# Designing a nanobody against a HipA-like kinase domain

The target is a bacterial HipA-like kinase domain-containing protein.

Target sequence: MDDDDVEMFVKLSAGCDQAETNLAREVIAACLAADLGLPVPKPWLVEIPSEIIPVVADAQIADKLRRSSPIAFGSTRTSGFSAWATGQRLSDAMRPTASGVLLFDAVIQNPDRRADNPNCLISGNELRIIDHELAFMHKMVLLWTAPWVLGGMKDLETPGRHIFVQELKGTPIDFSSIKSQWNSLSDARLKEYEGSIPSEWATAHADVHAALKLIADARDNIDDCIKELGRILT

Starting nanobody, numbered sequentially along the chain: QVQLVESGGGLVQPGGRLRLSCAASGFTDKILYVQWYRQSPGTERELVAAIRMFSGNADYGDSVKGRFTISRDNAKTTVYLEMNSLKPEDTATYYCSAIAKGVKYWGRGTQVTVSS

Here is the predicted structure of the unmutated complex.
């Protein structure tokens, strides 16, 4: 591989159980995380030319490619990082990032950064967050309680539900920087997230709108989100 | 093969009780959410109750709050709907739905009839 190439993990729509919607969720979560200064690998829209499918040796991969949208989601491969492991501790240097990630996950309704499935990479004091395809499912899970409402983050009280809760409980946390980042999200910027969703993922349209409304509502209620998270971490 | 099988429906008098079960099998991914819906002929499906499988936290539609309870077993393979103080308007086909890895799965339904 020459030095100008980008290695990435690629996620196909046929490889996602909710087809194009899971890919759109990845894009929106990555855009939001980046704007919040959270350590997400760079996201990509990856065009997969039909001409490569006949030369793919693995028949299962070739079949997935045939069944997939021609546009896939890519995430830059992060060299030199390892998976967050059982028993891993947060250093003091990691705490601001971890608290920002926890708030982010709580707001976007990410159910999938658990002790048994961390979706987090570590190298020294550096973190990377990955795999957000299950965020923003609040439209599918009716009667949910918003994260800015008392009790809206109650699921985080369950041991192992989120990898950072136990390490952050009982510690002083300064949310002022992440709050400022949330307050800086303009409606125009959120519209740009929508514009990043390729037209080839047309079935995701309603879920993209639901995700953007959740983000805007959380931004407009960020103090209450922080208050509820503070309750969980007491 | 992924399956959701509802059971426990039947005929019951107003004010009566029923317990519905939804047994999940063949799932290779963790089930994140289970929801009970109901539908009467000529109507759209109505969400009745939902449970987050990891935490056990539950939510209910307004028409059933205080009368219905959703729960799951310790193995997280069966979800229950305890239905108390049943009314004729609770008559419907009840469907279990599970969400695993971003996909919604449906059972075939079980009939509940509340009648004198």
């Amino acid at each position: 591989m020459d030095d100008d190439d980008v290695e990435m993990f690629v996620k196909l729509s046929a490889g996602c159980d909710q087809a194009e919607t899971n890919l759109a969720r990845e894009v929106i979560a990555a855009c939001l995380a980046a704007d919040l200064g959270l350590p997400v690998p760079k996201p990509w829209l990856v065009e997969i030319p039909s001409e490569i499918i006949p030369v793919v040796a693995d028949a299962q991969i070739a079949d997935k490619l045939r069944r997939s949208s021609p546009i896939a989601f890519g995430s830059t491969r992060t060299s030199g990082f390892s998976a967050w492991a059982t028993g891993q501790r947060l250093s003091d240097a990691m705490r601001p990032t971890a608290s920002g990630v926890l708030l982010f996950d709580a707001v976007i309704q990410n159910p999938d950064r658990r002790a048994d499935n961390p979706n987090c990479l570590i190298s020294g004091n550096e973190l990377r967050i990955i795999d957000h395809e299950l965020a923003f499912m609040h439209k599918m899970v009716l009667l949910w309680t918003a994260p800015w409402v008392l009790g809206g983050m109650k699921d985080l009280e369950t041991p192992g539900r989120h990898i950072f809760v136990q390490e952050l409980k009982g510690t002083p946390i300064d949310f002022s920087s992440i709050k400022s980042q949330w307050n800086s999200l303009s409606d125009a910027r959120l519209k740009e997230y929508e514009g990043s969703i390729p037209s080839e993922w047309a079935t995701a349209h309603a879920d993209v709108h639901a995700a953007l409304k959740l983000i805007a509502d959380a931004r407009d209620n960020i103090d209450d989100c922080i208050k509820e998270l503070g309750r969980i971490l007491t | 093969q992924v399956q959701l099988v509802e059971s426990g429906g039947g005929l019951v008098q107003p004010g009566g009780r029923l317990r519905l079960s939804c047994a999940a099998s063949g799932f290779t991914d963790k089930i994140l959410y289970v929801q009970w819906y109901r539908q009467s002929p000529g109507t759209e499906r109505e969400l009745v109750a939902a449970i987050r499988m990891f935490s056990g936290n539950a939510d209910y539609g307004d028409s059933v709050k205080g009368r219905f309870t959703i729960s799951r077993d310790n193995a997280k393979t069966t979800v229950y709907l305890e239905m108390n103080s049943l009314k004729p308007e609770d008559t419907a086909t009840y469907y279990c739905s599970a969400i695993a890895k971003g996909v919604k799965y449906w059972g075939r339904g079980t009939q509940v009839t509340v009648s004198s």

All structures and binding outcomes here are computed predictions rather than measurements.

## Step 1

Q: What do K30F, F54M and N57R do to the starting nanobody?

A: Predicted affinity falls sharply, and the model cannot place the binder reliably. The substitutions remove Lys30's salt bridge to target Asp116, Phe54's ring beside target Arg114 and Arg161, and Asn57's hydrogen bond to target Asp155. Their separate effects are unknown. The starting design remains the incumbent.

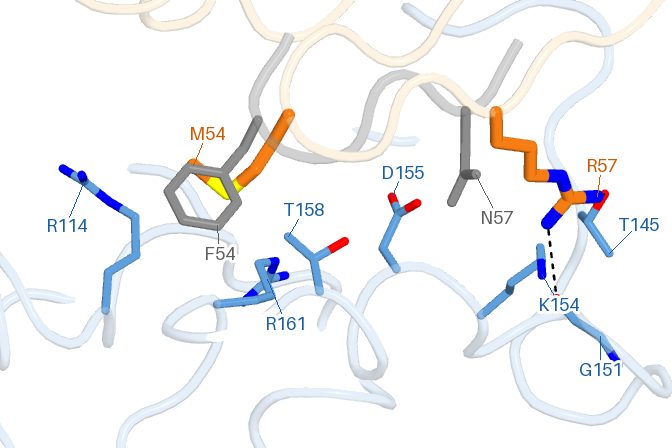
F54M and N57R near target Arg114, Asp155 and Arg161, with old side chains gray, new ones orange and target residues blue. Throughout, dashed lines are the polar contacts of just the one model drawn; the discussion ignores those that don't recur across predictions.

## Step 2

Q: How does the combination S55Y, K101Y and V103R fare?

A: It underperforms badly in silico. In the incumbent, Ser55 hydrogen-bonds to target Asp155, Lys101 pairs with target Glu133, and Val103 rests against target Asp17. Losing Lys101's charge may matter, but the variant has no dependable pose to examine.

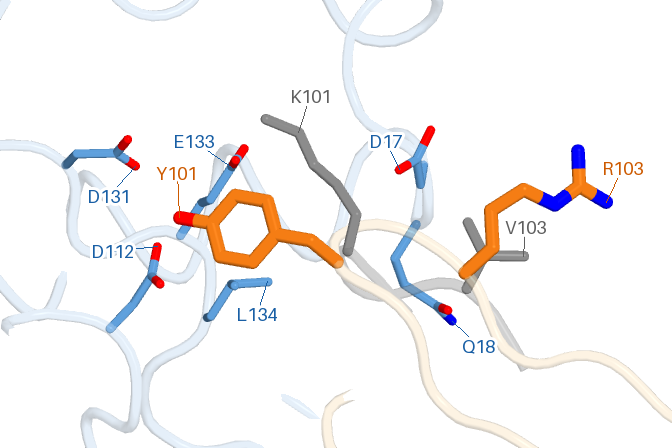
K101Y and V103R, overlaid on the earlier design's pose, near target Asp17, Asp112, Asp131 and Glu133.

## Step 3

Q: What follows from R52K, D59S and G102L?

A: The variant is far less likely to bind, by the model, and its placement is uncertain. Binder Arg52 and Asp59 lie against target Asp155 and Leu143, respectively, before the change. Gly102 grazes target Leu134 and Met137, where leucine might crowd the CDR3 loop.

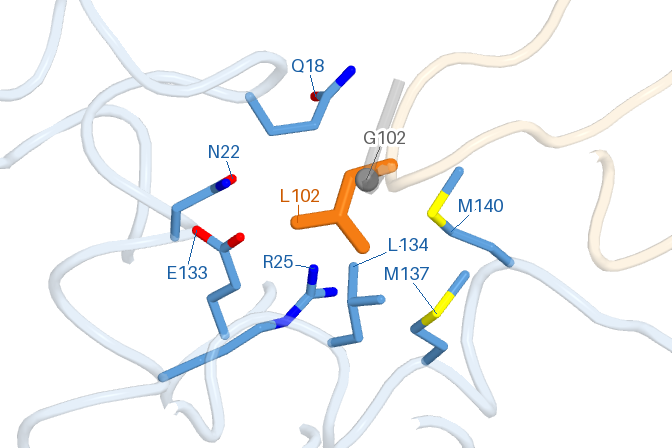
G102L near target Gln18, Leu134, Met137 and Met140.

## Step 4

Q: What happens with V103P alone?

A: Predicted affinity rises, and this variant becomes the incumbent. Proline gives up valine's contact with target Asp17 and only brushes Cys16 and Gln18, while binder Lys101 settles against target Glu133. Proline restricts the backbone, so it may hold CDR3 in a useful shape.

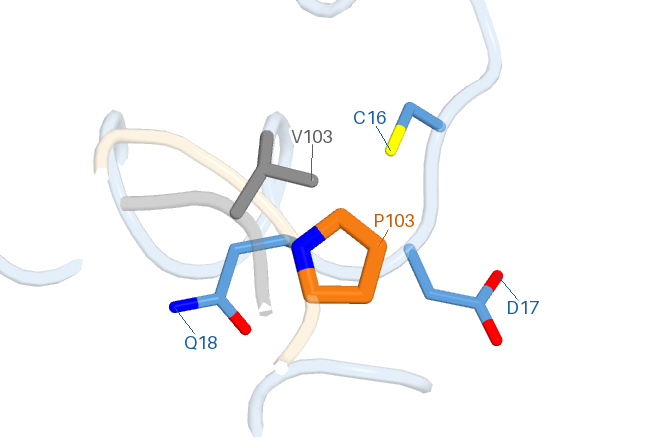
V103P near target Cys16, Asp17 and Gln18.

## Step 5

Q: How do Q35Y, N57D and G102S compare with the incumbent?

A: They underperform by a wide margin in silico, with no trustworthy pose. Tyrosine may be too bulky to reproduce Gln35's hydrogen bond to the target's Met140 backbone. Asp57 could repel Asn57's former partner, target Asp155, and Ser102 sacrifices glycine's flexibility.

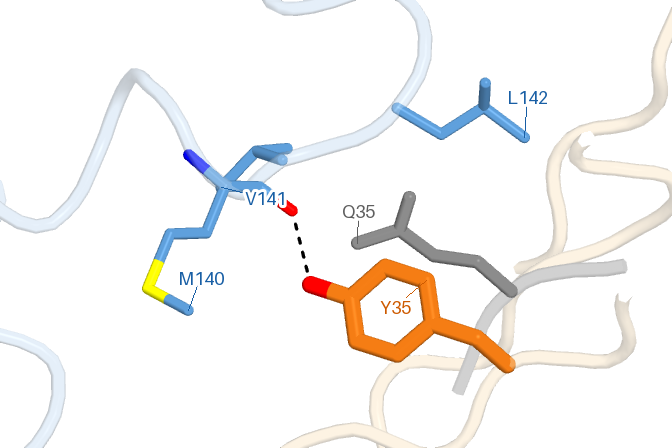
Q35Y near target Met140, Val141 and Leu142.

## Step 6

Q: What is the effect of R52D, F54M and D59G?

A: The variant is more likely to bind, by the model, and becomes the incumbent. Reversing the charge at binder position 52 creates a salt bridge to target Arg161, despite the like-charged Asp155 nearby. Met54 keeps most of phenylalanine's contacts, including target Arg114 and Arg161. Gly59 loses aspartate's salt bridge to target Lys154.

The pose shifts too: binder Leu32 gains contact with target Asp112 and Arg114, while Ser55 loses its hydrogen bond to Asp155. No single substitution can take the credit.

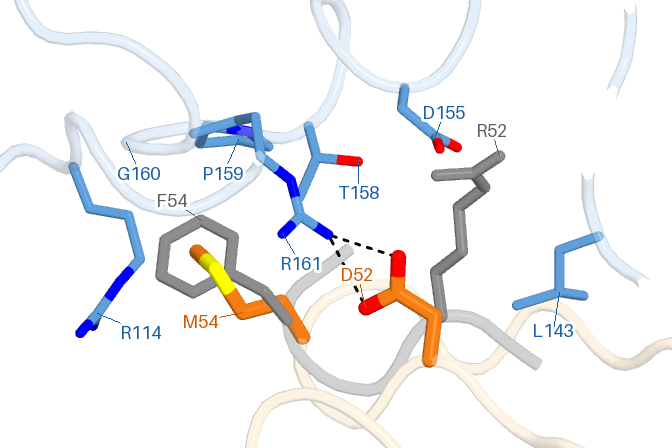
F54M and R52D near target Arg114, Asp155, Thr158 and Arg161.

## Step 7

Q: Where do Y33F, N57R and K104E lead?

A: Together they outperform the incumbent in silico and replace it. Without the hydroxyl, the binder's ring trades target Val141 for Pro111 and Met140, keeping Leu143 in a nonpolar setting. Arg57 reaches farther than asparagine, forming a salt bridge to target Asp155 and a hydrogen bond to the Leu143 backbone, despite the nearby positive Lys154. Glu104 meets target Gln18, whereas lysine only skimmed Met140.

N57R and F54M both appeared in step 1, so a poor combination need not rule out its members.

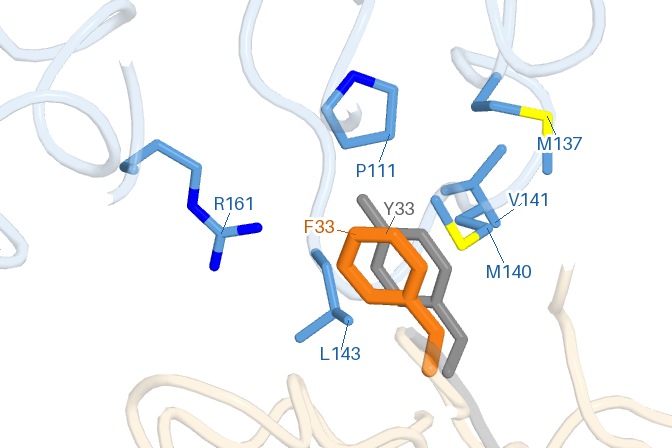
Y33F near target Pro111, Met140, Val141 and Leu143.

## Step 8

Q: What comes of L32Y, A50L and E104Y?

A: Predicted affinity drops steeply. Tyr32 adds a hydrogen bond to target Asp112 but leaves Pro111, and Leu50 loses alanine's close fit against target Leu142 and Leu143. Tyr104 still touches target Gln18. Binder Gly102 also loses its backbone hydrogen bond to target Asn22, suggesting that the added bulk unsettles the wider interface.

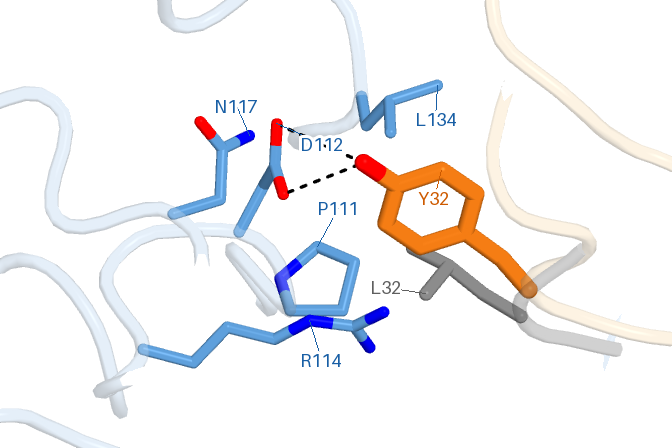
L32Y near target Pro111, Asp112, Arg114 and Leu134.

## Step 9

Q: What does K101N do on its own?

A: Predicted affinity falls. Binder Lys101 forms salt bridges with target Asp112 and Asp131 and lies against Glu133. The shorter, neutral asparagine hardly reaches them, which suggests that this acidic cluster favors a long, positive side chain.

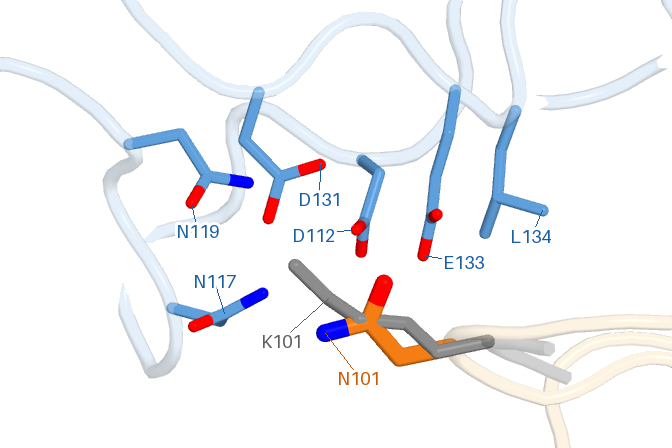
K101N near target Asp112, Asp131 and Glu133.

## Step 10

Q: How does the model judge M54Y, K101R and G102S?

A: It finds the variant much less likely to bind. Tyr54 adds a hydrogen bond to the target's Gly160 backbone. Arg101 keeps lysine's salt bridges but loses contact with target Glu133. Ser102 lacks glycine's backbone hydrogen bonds to target Asn22 and Glu133, a plausible cause, though not an isolated one.

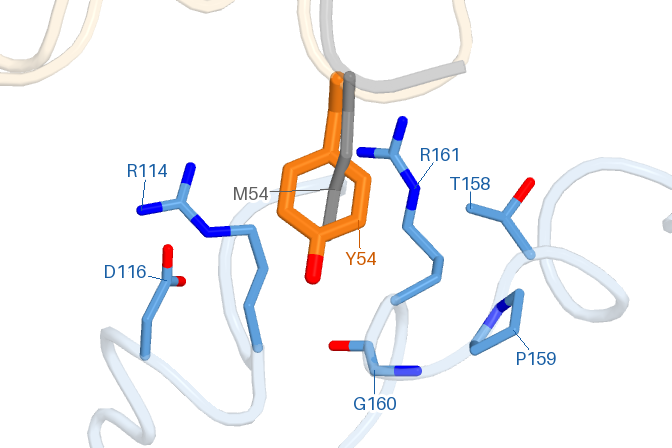
M54Y near target Arg114, Gly160 and Arg161.

## Step 11

Q: What happens when A50L is tested alone?

A: It underperforms in silico. Binder Ala50 fits against target Leu142 and Leu143, whereas leucine touches Val141 and Leu143. Both side chains are nonpolar, so size is the likelier problem.

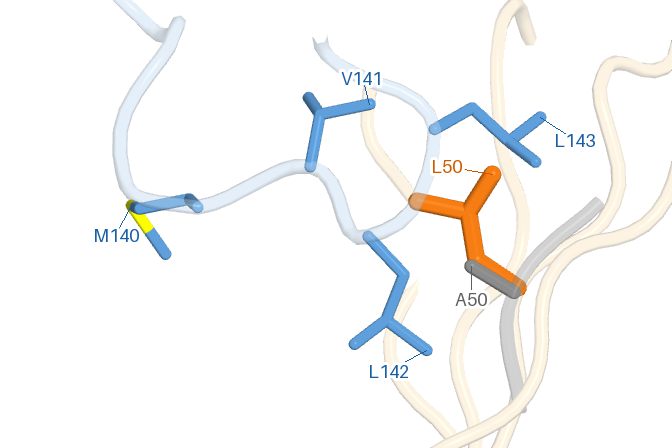
A50L near target Val141, Leu142 and Leu143.

## Step 12

Q: What difference does D52E make?

A: Predicted affinity falls a long way. Like aspartate, binder Glu52 pairs with target Arg161 and sits near Asp155, so the contacts do not explain the loss. The extra methylene may impose a less favorable geometry.

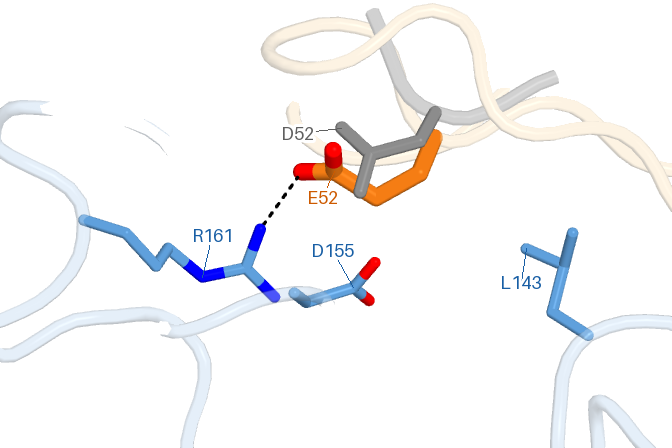
D52E near target Leu143, Asp155 and Arg161.

## Step 13

Q: How do K30Q, I51T and M54W perform?

A: In silico, they fall far behind the incumbent. Gln30 stays against target Arg114 but forfeits lysine's salt bridge to Asp116. Thr51, like isoleucine, scarcely meets target Leu143. Trp54 covers more of the target and hydrogen-bonds to its Pro159 backbone, yet binder Gly102 loses its bond to target Asn22. Broader contact at one position does not ensure a better prediction.

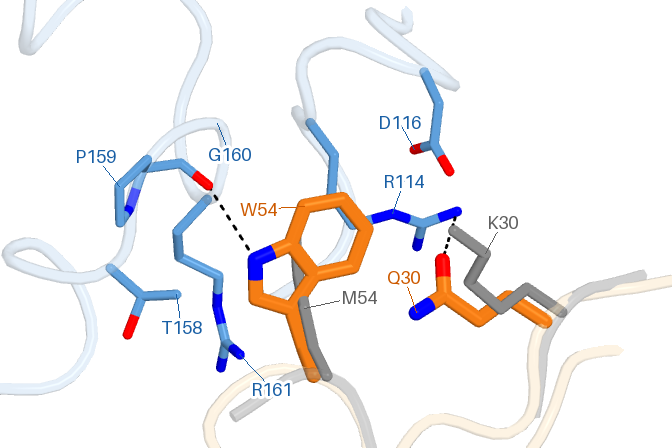
M54W and K30Q near target Arg114, Asp116, Pro159 and Arg161.

## Step 14

Q: What results from A50F, I51Y and S55T?

A: Binding becomes far less likely, by the model. Phe50 exchanges target Leu143 for Val141, Tyr51 makes no lasting contact, and Thr55 adds target Asp155 to serine's contact with Thr158. Binder Phe33 loses its contact with Leu143, and Arg57 its hydrogen bond there, consistent with crowding at position 50.

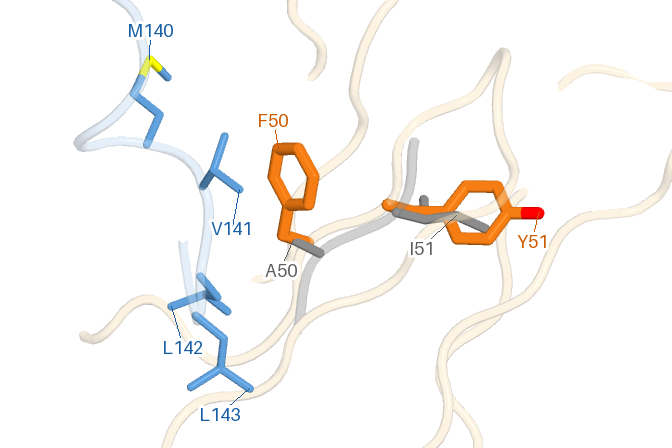
A50F and I51Y near target Val141, Leu142 and Leu143.

## Step 15

Q: What do D52Q, M54E and A100I produce?

A: Predicted affinity plunges, and no reliable pose emerges. Gln52 lacks the charge that pairs with target Arg161, Glu54 puts a charge where methionine lies along target Arg114 and Arg161, and Ile100 adds bulk near target Leu134. Any of these could contribute.

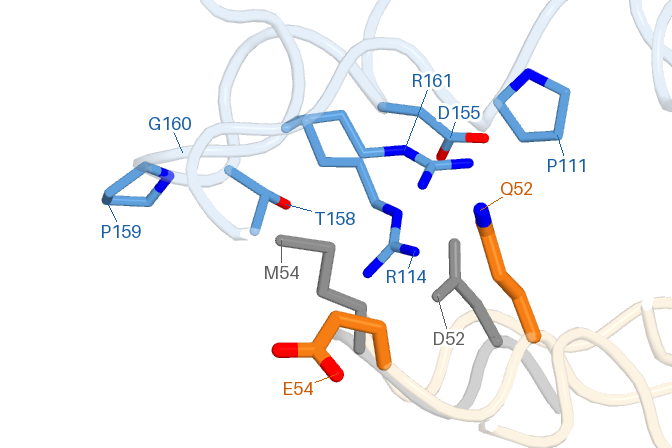
M54E and D52Q near target Arg114, Asp155 and Arg161.

## The overall best design

The step 7 design is the best, carrying Y33F, R52D, F54M, N57R, D59G, V103P and K104E. Its predicted affinity is far above that of the start, and its interface is modelled with confidence.

Final sequence: QVQLVESGGGLVQPGGRLRLSCAASGFTDKILFVQWYRQSPGTERELVAAIDMMSGRAGYGDSVKGRFTISRDNAKTTVYLEMNSLKPEDTATYYCSAIAKGPEYWGRGTQVTVSS

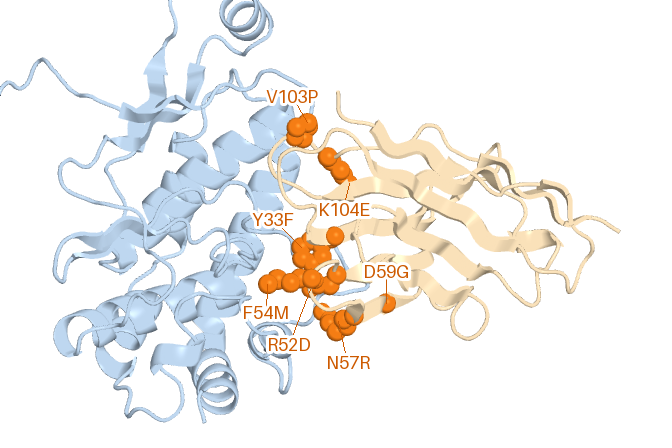
The final complex, with the target pale blue, the binder pale orange and side chains that differ from the start as orange spheres.

## What this target wants from a binder

The predictions favor matched charges: binder Lys101 against target Asp112 and Asp131, Lys30 against Asp116, Arg57 against Asp155, and the short Asp52 against Arg161. Single substitutions support the choices at 52 and 101, while the others rest on contacts and combined changes.

They also favor nonpolar side chains of suitable size: binder Leu32 and Phe33 around target Pro111, small Ala50 against Leu142 and Leu143, and Met54 along Arg114 and Arg161. In CDR3, Gly102 offers backbone hydrogen bonds to target Asn22 and Glu133, and Pro103 may steady the loop.

The modelled results argue against lengthening Asp52, replacing Lys101 with a short neutral residue, or enlarging Ala50. Replacing Gly102 and putting large aromatics at 32 or 54 also look unfavorable, though those substitutions are tested only in combination.